A glutamate near the start of a helix marks this site on acyl-CoA thioesterase from Sphingomonadales, with small alanines further along and a largely hydrophobic patch beside it. The binder is an antibody Fv. All structures and changes in binding described here are computed, and none is confirmed by measurement.

Target sequence: MPFTTRAQVRFADVDPAGIVFYPRYFEMLNGAVEDWFEQKLGMDFASMHLDHHIGVPTVKLETEFVSPSRLGDRLEITITPQRLGRTSCGISIVFTGEGRERLRAQVVLVCMDLVSHRPVEWPEGVRAAIEAGLVPA

Starting design: VH: QVQLVQSGAEVKKPGASVKVSCKASGYDFVWYVIHWVRQAPGQGLEWMGYIAPGPGVTKYNEKFRGKATMTSDTSASTAYMELSSLRSDDTAVYYCARSEQYKGPLAYWGQGTTVTVSS VL: DIVMTQSPSTLSASVGDRVTITCKASQDIDDYLAWYQQKPGKAPKLLISDADDLQSGVPSRFSGSGSGTEFTLTISSLQPDDFATYFCQQYDETPLTFGQGTKLEIK

Co-folded model of the target and the binder:
């Protein structure tokens, strides 16, 4: 079951022509992942990192820039989990604006123990929540 | 100090429903699933399913789909299991349990709730 | 569903005896196997995880071994407190499944 959150293209996100400078999409992408965990999975990043010492680093990011986004655009960012391994999760992320695809990405997240700095199996609660939203590719 | 405390014994007539509670303490309730396991008199243990309390996600053993409904109240740190359309063969002790992690054994158990279904 | 088959169903033994209970899985479950002890009127108590990891507070006379499809629980010197029913349980995949139980009776 896909999750959707929003971002607005702000002045700091664009070049002099008013077109999104591409690294700014990745800040929005990361924010969307955090929103997904908190709003859909019920597991906020602060609690995960500070109370449980679990991080969710991105280890692979493949991106296709489909069409430009402009200053003031309101983007919808849709996250679809597609694969779930013992320590990893593959997700699809799509940015749309005014019904047009702007960017699509394939992302691999890893569950990491922040004390040992090693990949670890997803905690049972986190795994169950991700599994509930799986949409195989 | 992980503790699971279940509601008391219930006696019900066929066709009724019952809702068993499991109050958790000593840990962050939303971070672990709560499993439900039943044991009919003189019988072995049967896994019924689990609930992930944060998102409210459930997974049922297909044998109990439609019979059991698992819910939770995160503000009360309590999981619930409701059994509908009770029959005499639903007479059993019902346990809640928690594992330590994904693919982990059931390390913590509630004391059990006896549900008796008789006319 | 993974079927877990315990043997024997009932075992009579004397205090001091060495007791072995076996558990067979219908498919390879690696070491995702637990042993539980249950006394009448009580919830199951976890004894052993991951086939051979003794839980904290469990007496050292209990031990587990095996991997794949065959597993054993051993009590090296049976004590009166060990009179109970023992269950194996796989947690490799859902639905989680238990063996039918072995009732250990003191002769």

Numbering runs sequentially along each chain, not by an antibody scheme. At the start, the target's glutamate, Glu124, forms hydrogen bonds with heavy His35 and Ser99 and lies against heavy Val33 and Tyr102. Heavy Trp31 covers the target's Met48, His52 and Pro123. Each trial is built on, and compared with, the current lead, initially this design.

## Trial 1: heavy Y50V

The binder carrying heavy Y50V is predicted to underperform the current lead. Heavy Tyr50, in CDR-H2, rests on the target's Ala128. The variant cannot be placed confidently, but valine may be too short to reach that small side chain.

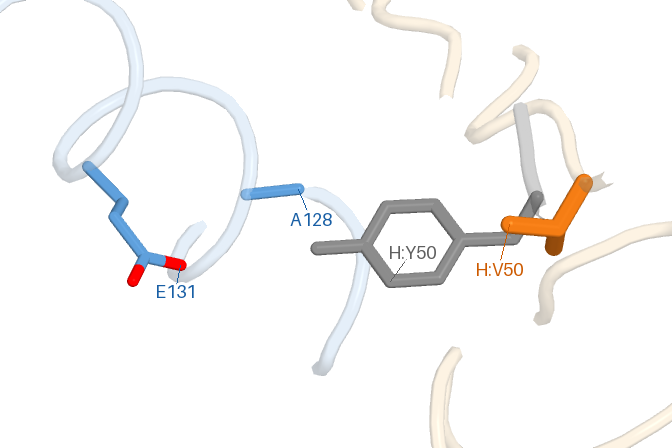
Heavy Y50V near target Ala128 and Glu131, with the old side chain gray, the new one orange and target residues blue. Throughout, dashed lines are the polar contacts of just the one model drawn; the discussion ignores those that don't recur across predictions.

## Trial 2: heavy V33Y

It would seem that heavy V33Y leaves predicted affinity lower. Heavy Val33, in CDR-H1, sits against the target's Glu124. Tyrosine yields no reliable pose, perhaps because its ring crowds the helix.

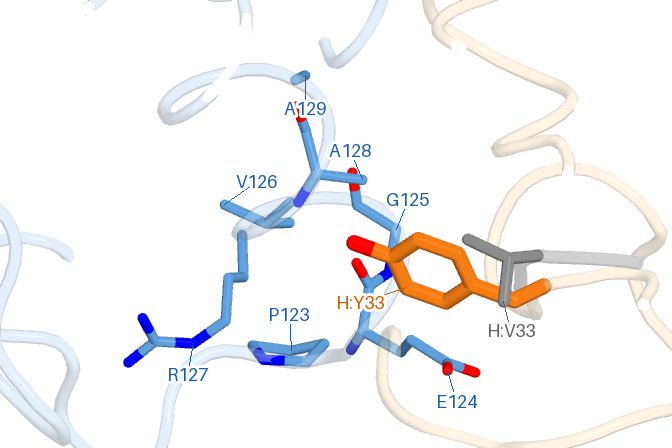
Heavy V33Y laid onto the earlier pose, near target Glu124, Gly125 and Ala128.

## Trial 3: heavy V57I and Y102M

There is reason to expect that heavy V57I with Y102M makes binding weaker. The valine contacts the target's Ala132, and the tyrosine its Glu124 and Arg127. The new arrangement is uncertain, and neither substitution can be blamed alone.

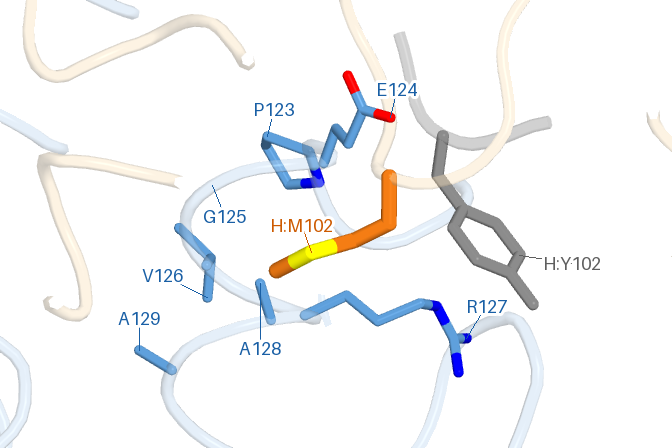
Heavy Y102M laid onto the earlier pose, near target Glu124 and Arg127.

## Trial 4: heavy Y50R and P55G

The predicted effect of heavy Y50R with P55G on affinity is detrimental. The tyrosine meets the target's Ala128, and the proline its Leu41 and Ala129. No dependable pose emerges. Added charge, a looser backbone or both may suit this nonpolar surface poorly.

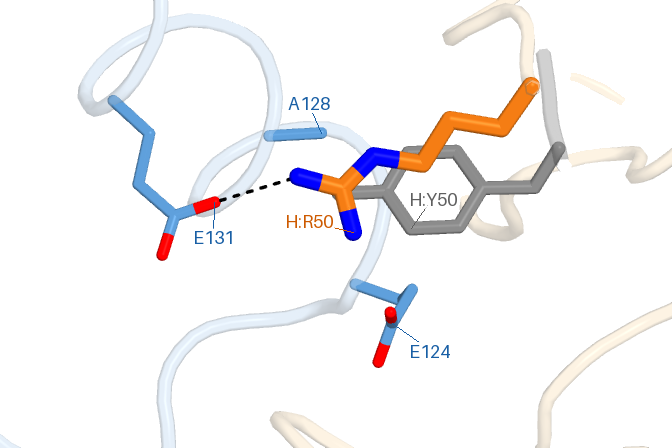
Heavy Y50R near target Glu124, Ala128 and Glu131.

## Trial 5: heavy V33R

Computed affinity after heavy V33R stands below that of the current lead. Arginine could in principle pair with the target's Glu124, which valine touches, but the variant has no trustworthy placement. Fit probably matters more here than opposite charge.

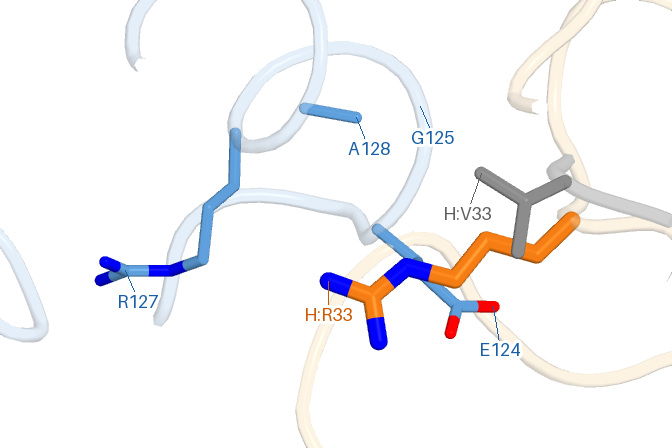
Heavy V33R laid onto the earlier pose, near target Glu124 and Arg127.

## Trial 6: heavy Y50A

With heavy Y50A, the binder falls short of the current lead in predicted binding, and its pose is unresolved. As with valine, the likely cost is losing the ring that reaches the target's Ala128. The starting design remains the lead.

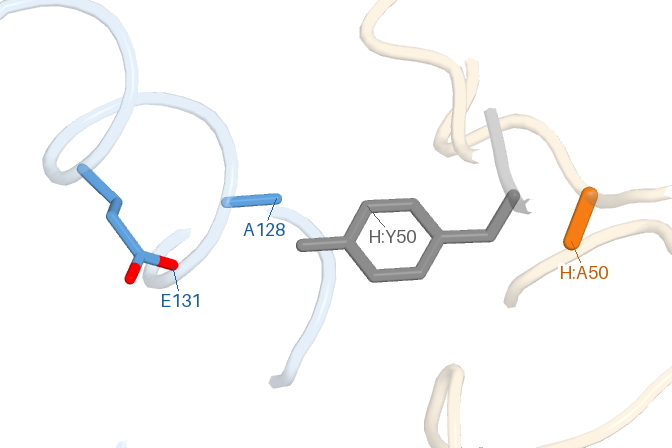
Heavy Y50A near target Ala128 and Glu131.

## Trial 7: heavy Q101G

Heavy Q101G appears to leave predicted affinity far higher, and it is carried forward. Glutamine and glycine alike only graze the target's Glu124 from CDR-H3, so the changes lie elsewhere. Heavy Asp28 gains contact with target His52, heavy Val30 with target Met43, and heavy Trp31 forms a backbone-to-backbone hydrogen bond with Glu124. That glutamate loses its bond to heavy His35 and its contact with heavy Tyr102. Glycine's small size or flexibility may let the loops settle differently.

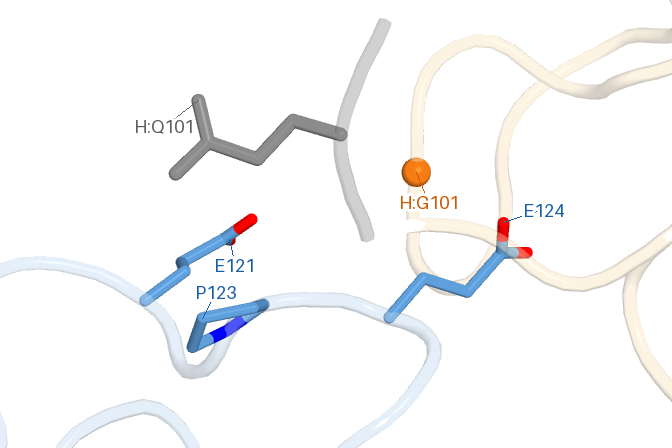
Heavy Q101G near target Glu121, Pro123 and Glu124.

## Trial 8: heavy G104K

Heavy G104K is expected to make binding stronger, and it joins the current lead. Neither residue keeps a steady contact with the target, so contacts do not explain the gain.

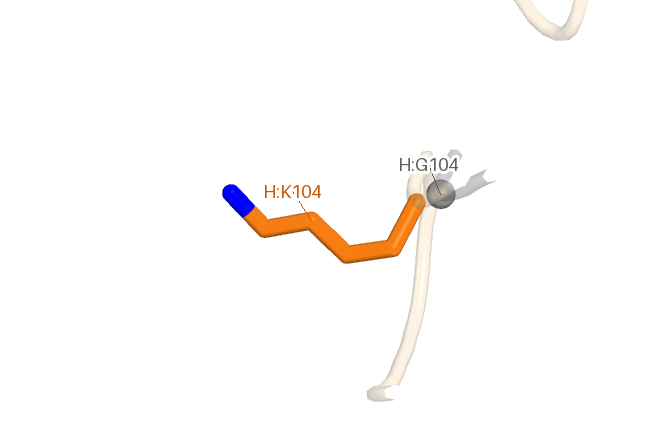
Heavy G104K, with no target residue close enough to be drawn.

## Trial 9: heavy W31F and G101Q

The computed effect of heavy W31F with G101Q on affinity is detrimental. Phenylalanine loses the target's Met48 but keeps tryptophan's other contacts, while glutamine brushes target Glu121 as well as Glu124. Trial 7 makes the returning glutamine a suspect, though this pair alone cannot settle that.

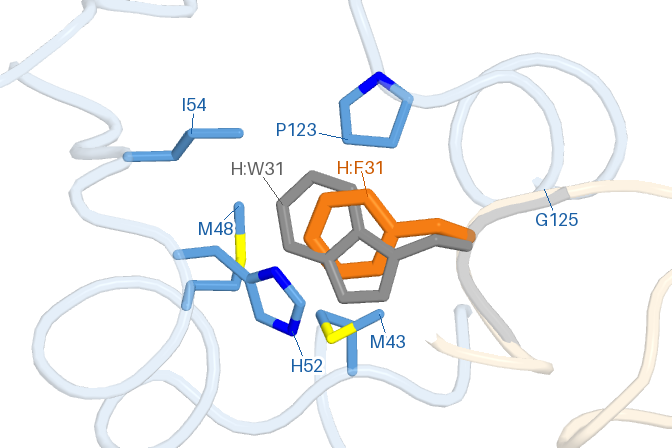
Heavy W31F among target Met43, Met48, His52, Ile54, Pro123 and Gly125.

## Trial 10: heavy W31F

Predicted affinity after heavy W31F alone stands about level with the current lead, which keeps tryptophan. The smaller ring gives up the target's Met48 but still covers Met43, His52, Ile54 and Pro123, and the backbone bonds to target Glu124 and Gly125 survive. The Met48 contact thus seems dispensable, which points to glutamine as the cost in trial 9.

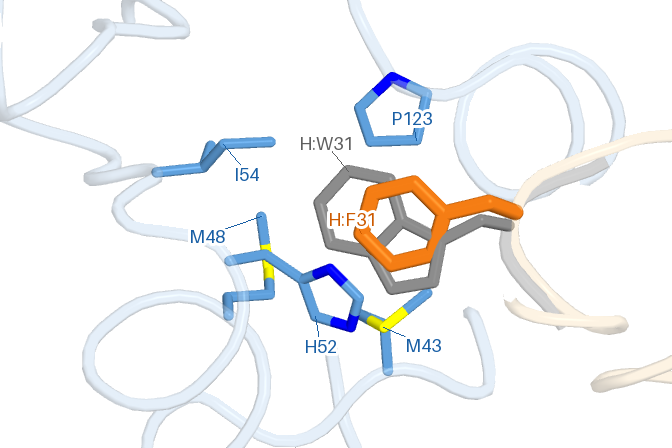
Heavy W31F among target Met43, Met48, His52, Ile54 and Pro123.

## Trial 11: heavy G101F

The binder carrying heavy G101F is predicted to underperform the current lead by a wide margin. Glycine only skims the target's Glu124, and phenylalanine leaves no credible pose. Taken with glutamine, this suggests that the position needs room or backbone freedom.

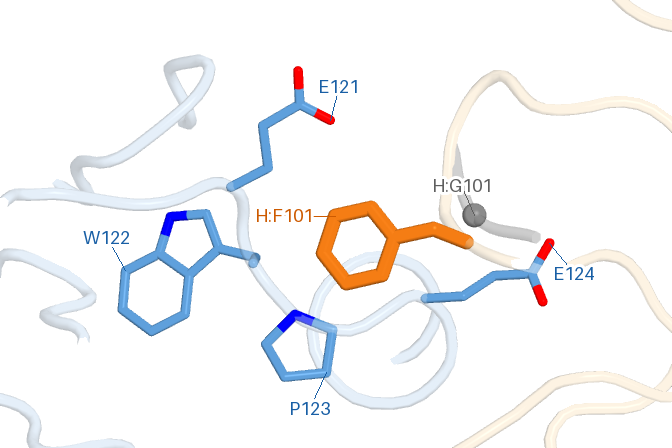
Heavy G101F near target Glu121, Trp122, Pro123 and Glu124.

## Trial 12: heavy W31Y and V33S

It would seem that heavy W31Y with V33S leaves computed affinity far lower. Tryptophan covers the target's hydrophobic patch, while valine leans on target Glu124 and bonds to it through the backbone. The variant cannot be positioned reliably. Either new hydroxyl might be costly to bury, but their effects are not separated.

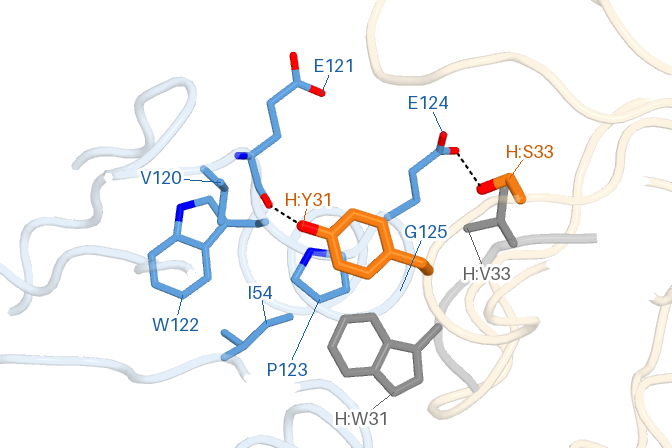
Heavy W31Y and V33S near target Ile54, Pro123, Glu124 and Gly125.

## Trial 13: heavy Y32H and P55S

There is reason to expect that heavy Y32H with P55S makes binding stronger, and both are carried forward. Histidine hydrogen-bonds to the target's Glu124, which tyrosine scarcely reaches. Serine keeps proline's contact with target Leu41 but not Ala129, and heavy Trp31 loses target Met48. A new donor for the glutamate plausibly helps, but the credit belongs to the pair.

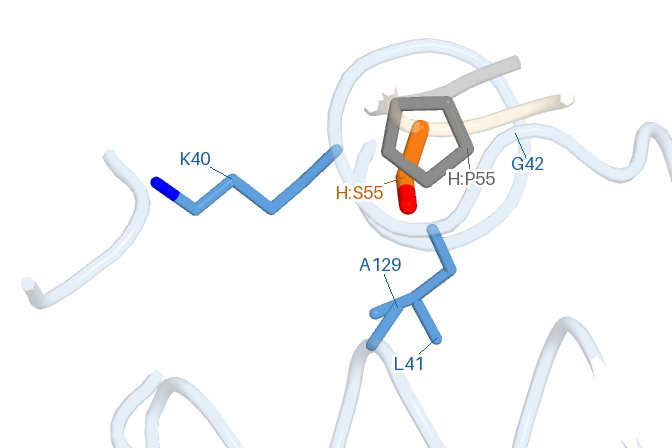
Heavy P55S near target Lys40, Leu41, Gly42 and Ala129.

## Trial 14: heavy S55K

The predicted effect of heavy S55K on affinity is strongly detrimental. Lysine trades the target's Leu41 for Gln39 and Gly42, hydrogen-bonding to the Gln39 backbone. Heavy Trp31 regains target Met48, but heavy Val57 loses target Ala132. The long side chain may displace CDR-H2, costing more than the new bond repays.

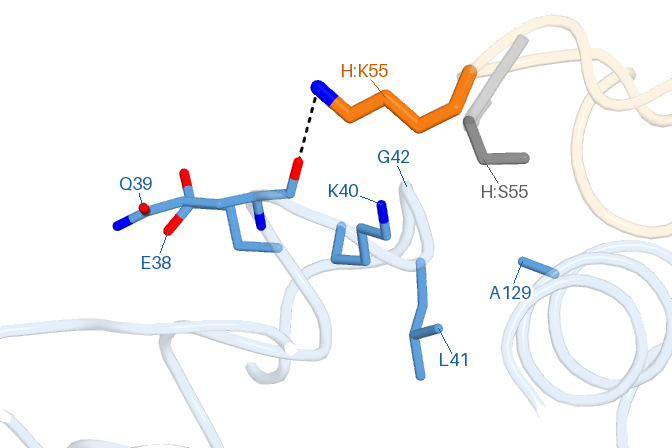
Heavy S55K near target Gln39, Leu41 and Gly42.

## Trial 15: heavy H32E and S55Y

Modelled affinity after heavy H32E with S55Y stands far below that of the current lead. Histidine bonds to the target's Glu124 and serine touches its Leu41, while the variant's contacts are unclear. Repulsion between glutamates and crowding by tyrosine are both plausible.

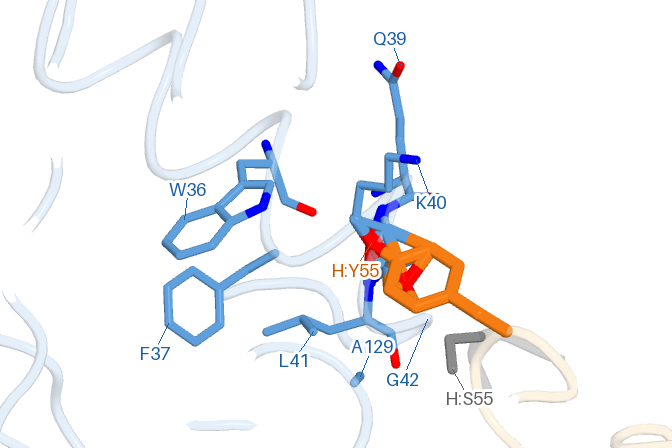
Heavy S55Y near target Gln39, Leu41 and Ala129.

## Trial 16: heavy W31F and S55P

With heavy W31F and S55P, the binder is predicted to bind less well than the current lead. Phenylalanine keeps tryptophan's contacts, and proline adds target Ala129 to Leu41, so contacts do not explain the decline. Since W31F is about neutral in an earlier lead, proline is the likelier cause.

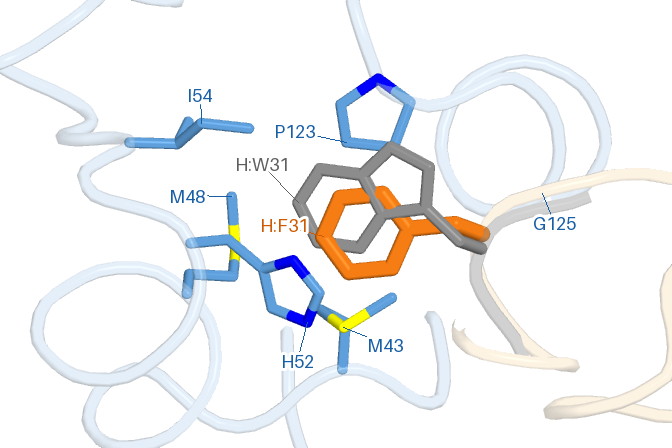
Heavy W31F near target Met43, His52, Ile54 and Pro123.

## Trial 17: heavy V33I

Heavy V33I seems to leave predicted affinity about where it was, and it is not carried forward. Isoleucine keeps valine's contact and backbone bond with target Glu124, although heavy Trp31 loses its backbone bonds to target Glu124 and Gly125. A slightly larger branched side chain appears tolerable.

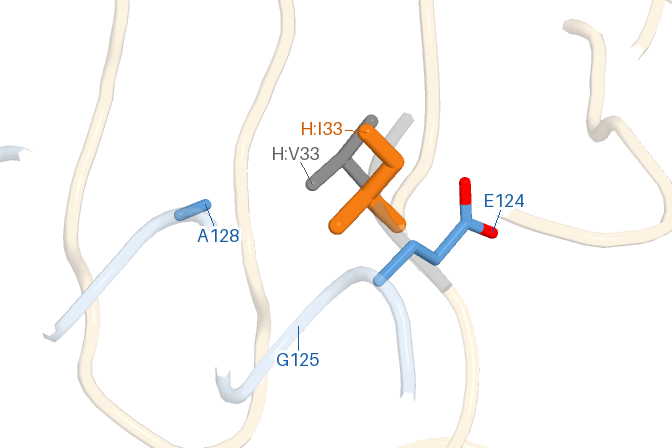
Heavy V33I near target Glu124, Gly125 and Ala128.

## What the predictions favor

The best design overall is that of trial 13, carrying heavy Y32H, P55S, Q101G and G104K. It is predicted to bind far better than the start, with a confidently modelled interface.

Final design: VH: QVQLVQSGAEVKKPGASVKVSCKASGYDFVWHVIHWVRQAPGQGLEWMGYIAPGSGVTKYNEKFRGKATMTSDTSASTAYMELSSLRSDDTAVYYCARSEGYKKPLAYWGQGTTVTVSS VL: DIVMTQSPSTLSASVGDRVTITCKASQDIDDYLAWYQQKPGKAPKLLISDADDLQSGVPSRFSGSGSGTEFTLTISSLQPDDFATYFCQQYDETPLTFGQGTKLEIK

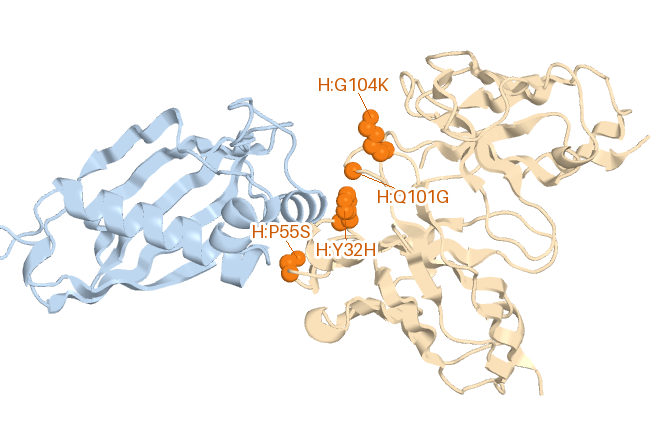
The final complex, with the target pale blue, the binder pale orange and side chains that differ from the start as orange spheres.

The heavy chain carries the modelled interface. The predictions favor surrounding the target's Glu124 with hydrogen-bond partners, here heavy His32, Ser99 and the backbone at 31 and 33. Heavy 31 suits tryptophan or phenylalanine over the hydrophobic patch, with heavy Asp28 and Val30 alongside, and heavy 33 suits valine or isoleucine.

Along the target's helix, the favored design keeps heavy Tyr50 on Ala128, heavy Val57 on Ala129 and Ala132, and heavy Tyr102 on Arg127. A small serine at heavy 55 meets target Leu41. Glycine at heavy 101 and lysine at heavy 104 are favored despite little or no direct contact.

The predictions argue against shrinking heavy Tyr50, and against tyrosine or arginine at heavy 33, lysine at heavy 55, and glutamine or phenylalanine at heavy 101.